The target is a DUF3168 domain-containing protein from Arcobacteraceae, or possibly one domain of it: MAIDKAKAKVKKILSLDLIDAVGIINTQGNYIYLVGTRREDTLNTKYTFAISIMGHSLVGSSESSEQLLEQALKEIYDYEVGTAKDLEVSSKLVEFEELLGYVVTLSLIETTK

The starting design is a 77-residue minibinder: SDELREQVLAAAREARRKAEDERRELIEEIIREVERAPPREIRRLGGFALINFAPFMSDERNEELLRLVRAAKAAEQ

The predicted pose of the binder on its target:
């Protein structure tokens, strides 16, 4: 429930259509899954998600994984500015067979209602 | 190569320590696959580790694993 609410917020921040990854990621697509949670204090929990932006290394210029990454990072920045929050974010380049993409790690701190 | 296998296992074990619930069980199965994999499969498993363990790896480990995967791919050509 709380995890689902935090995930829904990430899906609202990003315009990318994110597939919930239950298992292994090995195909082209844009995915989200929970990395972990950490209690920050009595009322606050940090939720960390992975967002996998997986494209083909041989795809042309349209909607490349790099362009999608730049779009996602801009949307996160706009959210941070609009809400005065710091969403710890980082990204890593990854490659698997013919897939070239990025894994974005994004953290949100949320209070329990 | 032996170096690539060891780096894949290191990444997977770190991911296992950090992952929760069903994700951890998935990673444990991957570790067993890597331990049993013939040398020809380790390059594939290296790329697999990059895509699935990236959130759990340091930047340094990610860069080294990517370098090893690319080096192994180049050596096969």
């Amino acid at each position: 429930m709380a995890i689902d609410k935090a995930k829904a917020k990430v899906k609202k921040i990003l315009s990318l259509d994110l597939i919930d990854a239950v298992g292994i990621i090995n195909t082209q697509g844009n995915y989200i899954y929970l990395v972990g949670t950490r209690r920050e204090d009595t009322l606050n929990t940090k939720y960390t998600f992975a967002i996998s932006i997986m494209g083909h290394s041989l795809v042309g210029s349209s909607e490349s994984s790099e362009q999608l990454l730049e779009q996602a990072l801009k949307e996160i920045y706009d959210y941070e500015v609009g809400t005065a929050k710091d969403l710890e974010v980082s990204s890593k380049l990854v490659e698997f067979e013919e897939l070239l993409g990025y894994v974005v790690t994004l953290s949100l701190i949320e209070t329990t209602k | 190569s032996d170096e690539l296998r060891e780096q894949v296992l290191a990444a997977a074990r770190e991911a296992r320590r950090k992952a929760e619930d069903e994700r951890r069980e998935l990673i444990e199965e991957i570790i067993r696959e890597v331990e049993r994999a013939p040398p020809r499969e380790i390059r594939r498993l290296g790329g697999f580790a990059l895509i699935n363990f990236a959130p759990f790896m340091s930047d340094e480990r990610n860069e080294e694993l990517l370098r090893l995967v690319r080096a192994a791919k180049a050596a096969e050509q």

The site is a largely hydrophobic stretch of the target's strands, including Tyr33, Val35, Met54, Val94, Phe96 and Val103. Beside these lie the target's loop from Val22 to Asn26 and its charged Lys92 and Glu95. The binder lays helix 3 across the middle, with helix 2 by the loop and helix 4 by the charges. Every structure and binding outcome here is computed, and none is measured. Each variant is built on and compared with the template, the best design up to that point.

R44K with A54V is predicted to weaken binding. Binder Lys44 still rests on target Phe96, but binder Val54 lacks the backbone hydrogen bond that alanine makes to target Lys92. Binder Met57 and Asn62 also lose their hydrogen bonds to that strand, so the branched valine may be holding the binder away from it.

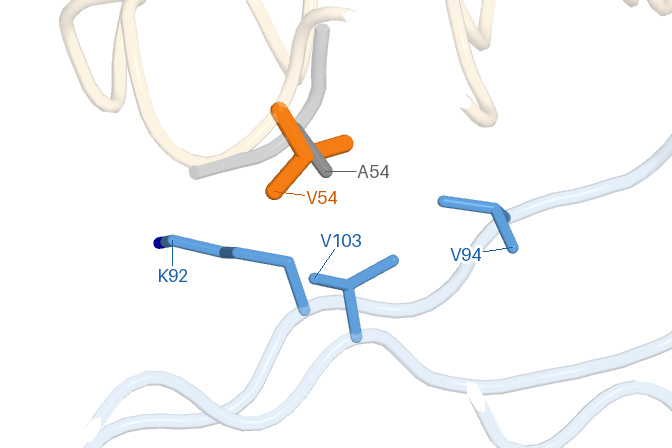
A54V beside target Lys92, Val94 and Val103, with the old side chain in gray, the new one in orange and target residues in blue. Each close-up shows one of several predicted models, with close polar atoms joined by dashes; some don't hold up in repeat predictions, and the text doesn't count them.

The variant carrying F48Q, I51F and N52F is far less likely to bind, by the model. In the template, binder Phe48 and Ile51 cover target Ile24, Ile25, Met54 and Phe96, while binder Asn52 hydrogen bonds to the backbone of target Ile25. The variant cannot be placed reliably. Lost hydrophobic cover, crowding and the removal of a polar contact could all contribute.

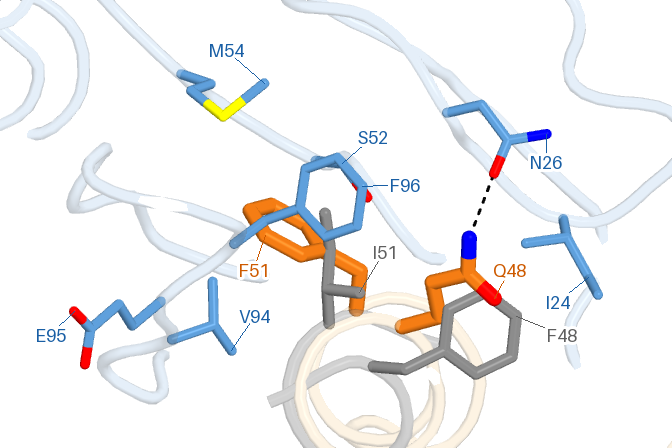
I51F and F48Q among target Ile24, Asn26, Met54, Val94 and Phe96.

Together, E20D and P55L are predicted to destabilize the complex greatly. Aspartate shortens the side chain with which binder Glu20 reaches the backbone of target Thr37. Leucine replaces the compact ring of binder Pro55, which nestles against target Val35, Ala50 and Val103. Either could spoil the fit, but the variant's placement is too uncertain to tell.

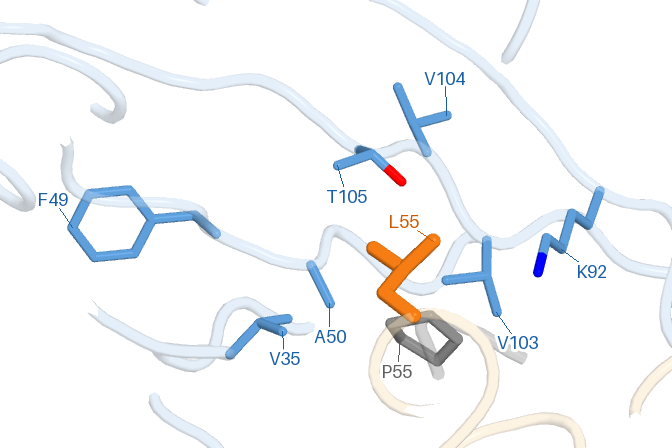
P55L near target Val35, Ala50 and Val103.

Combining R44Q, I51M and A54F is predicted to diminish binding sharply. The original binder residues touch target Ile25, Met54, Phe96 and Val103, and no dependable arrangement emerges for their replacements. An aromatic ring is plausibly too large at binder position 54, where the backbone lies close against the target, though the other mutations may share the blame.

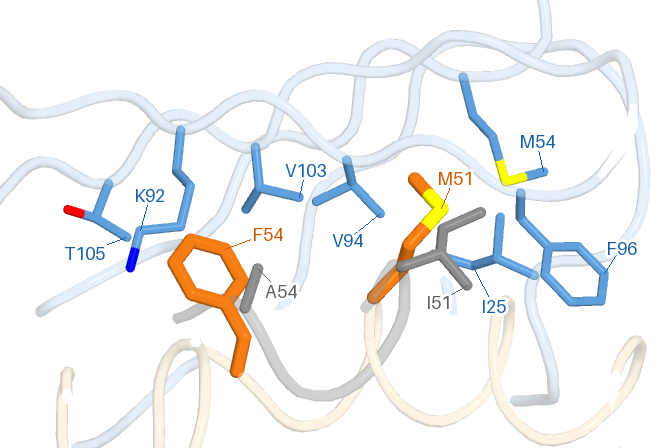
I51M and A54F with target Ile25, Met54, Lys92, Phe96 and Val103.

With M57D and D59T, the design is much less likely to bind, by the model. In the template, target Lys92 is held by the backbone of binder Met57 and a salt bridge from binder Asp59. Threonine cannot form that bridge, and aspartate puts a charge where a hydrophobic side chain was. Without a trustworthy complex, the cause stays open.

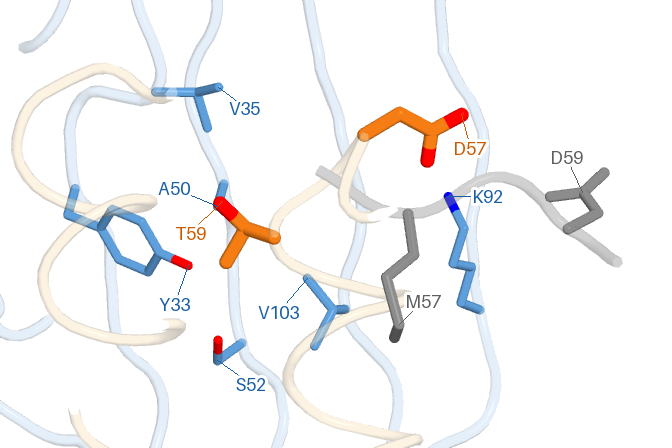
M57D and D59T, overlaid on the template's pose, near target Tyr33, Val35, Lys92 and Val103.

L50V plus R70S is predicted to weaken binding. Binder Leu50 lies against target Val94, and binder Arg70 pairs with target Glu95. Both replacements are shorter and serine is uncharged, so they may fall short of these partners, although the model is unsure where this variant sits.

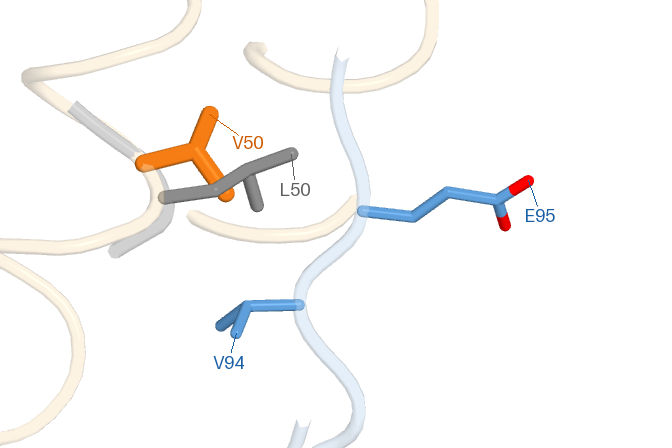
L50V next to target Val94 and Glu95.

Introducing I51Q and M57F is predicted to destabilize the complex severely. The template buries binder Ile51 among target Ile25, Met54 and Phe96, where a glutamine amide would probably shed water with little in return. Phenylalanine might also disturb the binder loop that meets target Lys92. No reliable structure is available to check either idea.

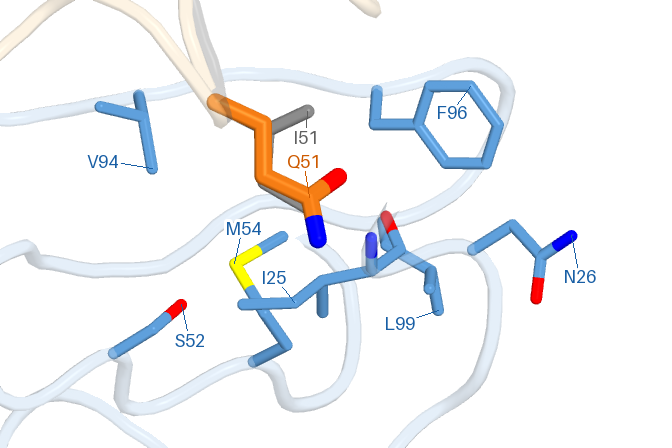
I51Q facing target Ile25, Met54, Val94 and Phe96.

The pair N52D and K73V is predicted to diminish binding greatly. Aspartate, unlike binder Asn52, has no side-chain hydrogen to donate to the target's backbone at Ile25. Valine removes the salt bridge from binder Lys73 to target Glu95. The variant finds no convincing position, and the two effects cannot be separated.

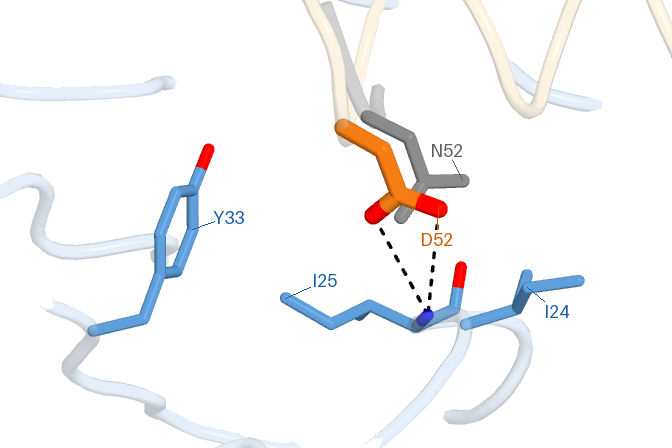
N52D alongside target Ile24, Ile25 and Tyr33.

L26G and F56S leave the design less likely to bind, by the model. Binder Leu26 covers target Gly23 and Ile24, whereas glycine makes no lasting contact. Binder Ser56 only grazes target Val35, on which the phenylalanine rests. Losing hydrophobic surface is the likely cost, and glycine may also loosen helix 2.

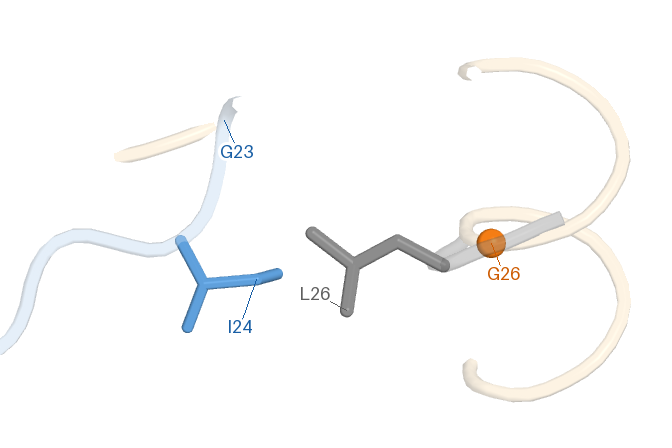
L26G by target Gly23 and Ile24.

F48L with A54S is predicted to boost binding greatly, and this variant replaces the starting design as the template. Binder Leu48 keeps the contact with target Phe96 and meets target Asn26 in place of Ile24. Binder Ser54, like alanine, touches target Val103 and hydrogen bonds through its backbone to target Lys92. Leucine may simply fit more comfortably, but the contacts do not explain so large a gain, especially as binder Leu26 leaves target Ile24 and binder Asp59 loses its salt bridge.

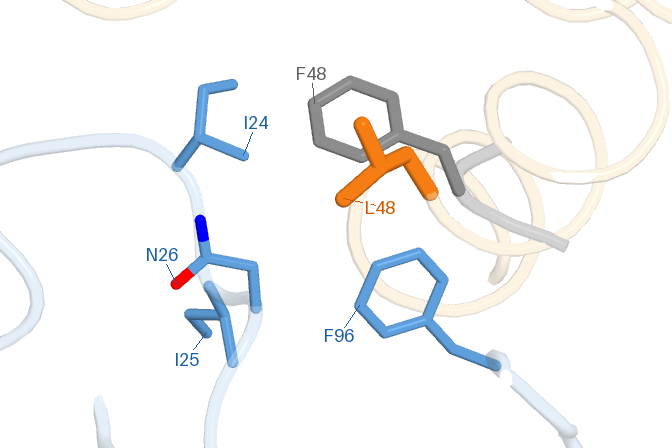
F48L with target Ile24, Ile25, Asn26 and Phe96.

Adding A19H and D59Y is predicted to weaken binding. Binder position 19 has no persistent target contact before or after. Binder Tyr59 merely brushes target Ser91 and Lys92, giving up the negative charge near that lysine for little packing. Elsewhere, binder Arg16 picks up contacts around target Gly23 and Tyr33 while binder Arg23 and Leu26 lose theirs, which suggests a local rearrangement.

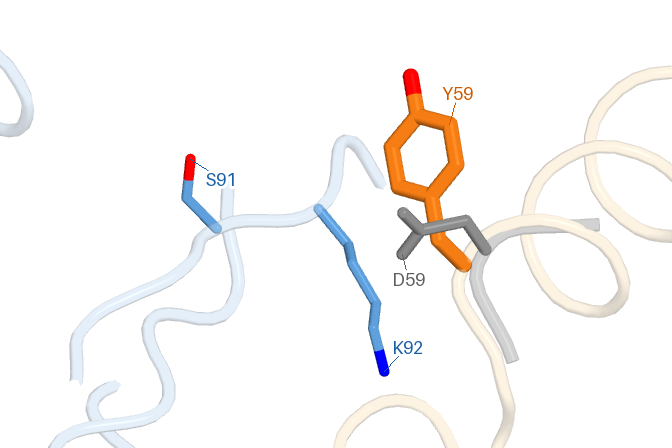
D59Y near target Ser91 and Lys92.

The combination of I51V and N62S is predicted to strengthen binding, and both are carried forward. Binder Val51 stays on target Ile25 and Met54 and trades target Phe96 for Val94. Binder Ser62 hydrogen bonds to target Lys92, where asparagine bonds to the backbone of target Leu93. Binder Asp59 regains its salt bridge, binder Leu26 returns to target Ile24 and binder Arg44 reaches target Glu97, though binder Ser54 leaves target Val103. The smaller side chains may let the binder settle more evenly.

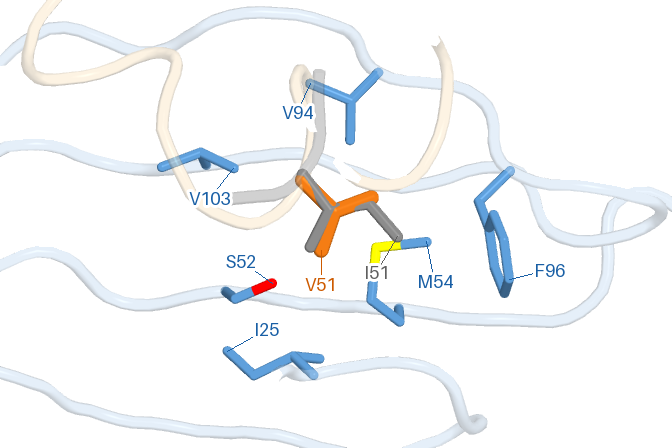
I51V among target Ile25, Met54, Val94 and Phe96.

A12L, I30L and F56Y are together predicted to stabilize the complex, and they join the template. Binder Tyr56 keeps an aromatic ring on target Val35 and adds a hydrogen bond to that residue's backbone. Binder Leu30 gives up the isoleucine's contact with target Ile24, and binder position 12 remains off the interface. The tyrosine hydroxyl is the most visible explanation, but no variant tests it alone.

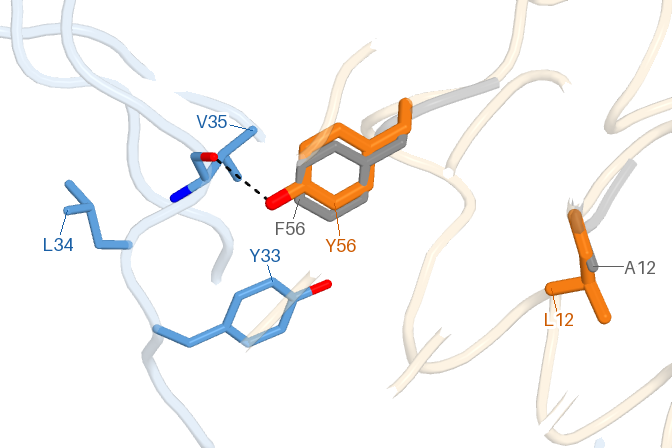
F56Y and A12L, shown with target Tyr33, Leu34 and Val35.

A variant with S62I, L66I and R70T is less likely to bind, by the model. Binder Ile62 touches target Lys92 without the serine's hydrogen bond. Binder Ile66 retains little of the leucine's packing on target Leu93 and Val94, and binder Thr70 loses the salt bridge to target Glu95. The backbone bonds from binder Ser54 and Met57 to target Lys92 also disappear, suggesting a looser hold along the whole strand.

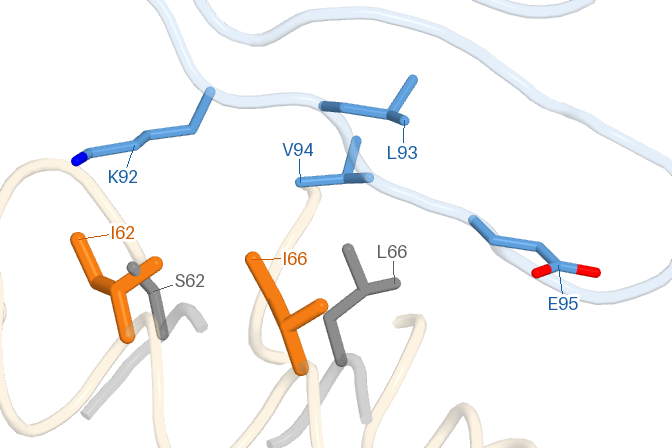
L66I and S62I along target Lys92, Leu93, Val94 and Glu95.

Making L26Q, V51I and S58Q is predicted to diminish binding. Binder Gln26 exchanges packing on target Gly23 and Ile24 for a hydrogen bond to the backbone of target Val22. The restored binder Ile51 switches back from target Val94 to Phe96, while binder position 58 stays marginal. The result is consistent with a preference for leucine at 26 and valine at 51, without isolating either.

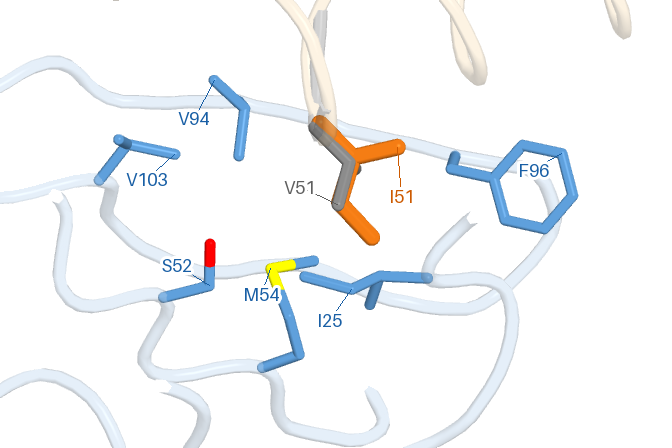
V51I against target Ile25, Met54, Val94 and Phe96.

N52D paired with S62K is predicted to destabilize the complex. Here binder Asp52 retains the asparagine's contacts, so any cost may lie in burying its charge. Binder Lys62 loses the serine's hydrogen bond and puts a positive charge against target Lys92, which also loses its bonds to binder Ser54, Met57 and Asp59. Repulsion between the lysines is a plausible cause.

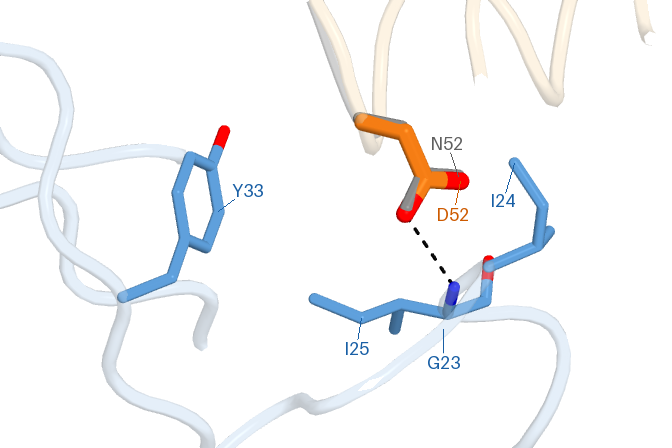
N52D beside target Gly23, Ile24, Ile25 and Tyr33.

The mutations R23D, R43Y and R44K are predicted to weaken binding. Binder Asp23 loses the arginine's packing on target Tyr33, binder Tyr43 finds no regular partner, and binder Lys44 only skims target Phe96 and Glu97. Binder Lys73 also loses a salt bridge to target Glu98. The long, flat-ended arginines at 23 and 44 may suit the target's aromatic rings better than their replacements do.

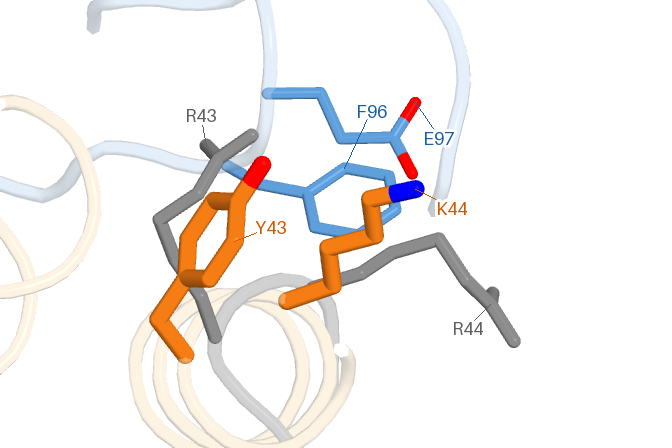
R44K and R43Y near target Phe96 and Glu97.

The best design overall carries A12L, I30L, F48L, I51V, A54S, F56Y and N62S. Together they are predicted to strengthen binding greatly over the start, and the interface is modelled with confidence.

Its sequence is: SDELREQVLAALREARRKAEDERRELIEELIREVERAPPREIRRLGGLALVNFSPYMSDERSEELLRLVRAAKAAEQ

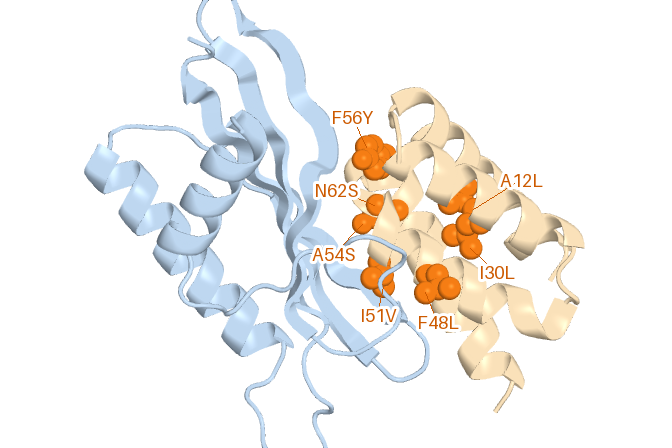
The whole final complex, with the target in pale blue, the binder in pale orange and side chains that differ from the start as orange spheres.

The predictions favor a binder whose helix 3 meets the hydrophobic center with moderately sized side chains: Leu48 on target Ile24, Asn26 and Phe96, Leu50 on target Val94, Val51 on target Ile25, Met54 and Val94, and Pro55 on target Val35 and Val103. They also favor neutral groups that pack while bonding to the target's backbone, as binder Asn52 and Tyr56 do. Around target Lys92, the preferred arrangement has small serines at binder positions 54 and 62, backbone bonds from binder residues 54 and 57, and binder Asp59 nearby. At the edges, binder Leu26 and Leu66 supply hydrophobic cover, binder Arg23 and Arg44 lie on the target's aromatic rings, and binder Arg70 and Lys73 pair with its glutamates.

The predictions disfavor bulk at binder position 54, larger or polar residues at 51, replacing the amide at 52 or the proline at 55, a large hydrophobic or positive residue at 62, and trimming the leucines and basic residues at the edges. Because every variant combines mutations, each of these single-position preferences remains an inference.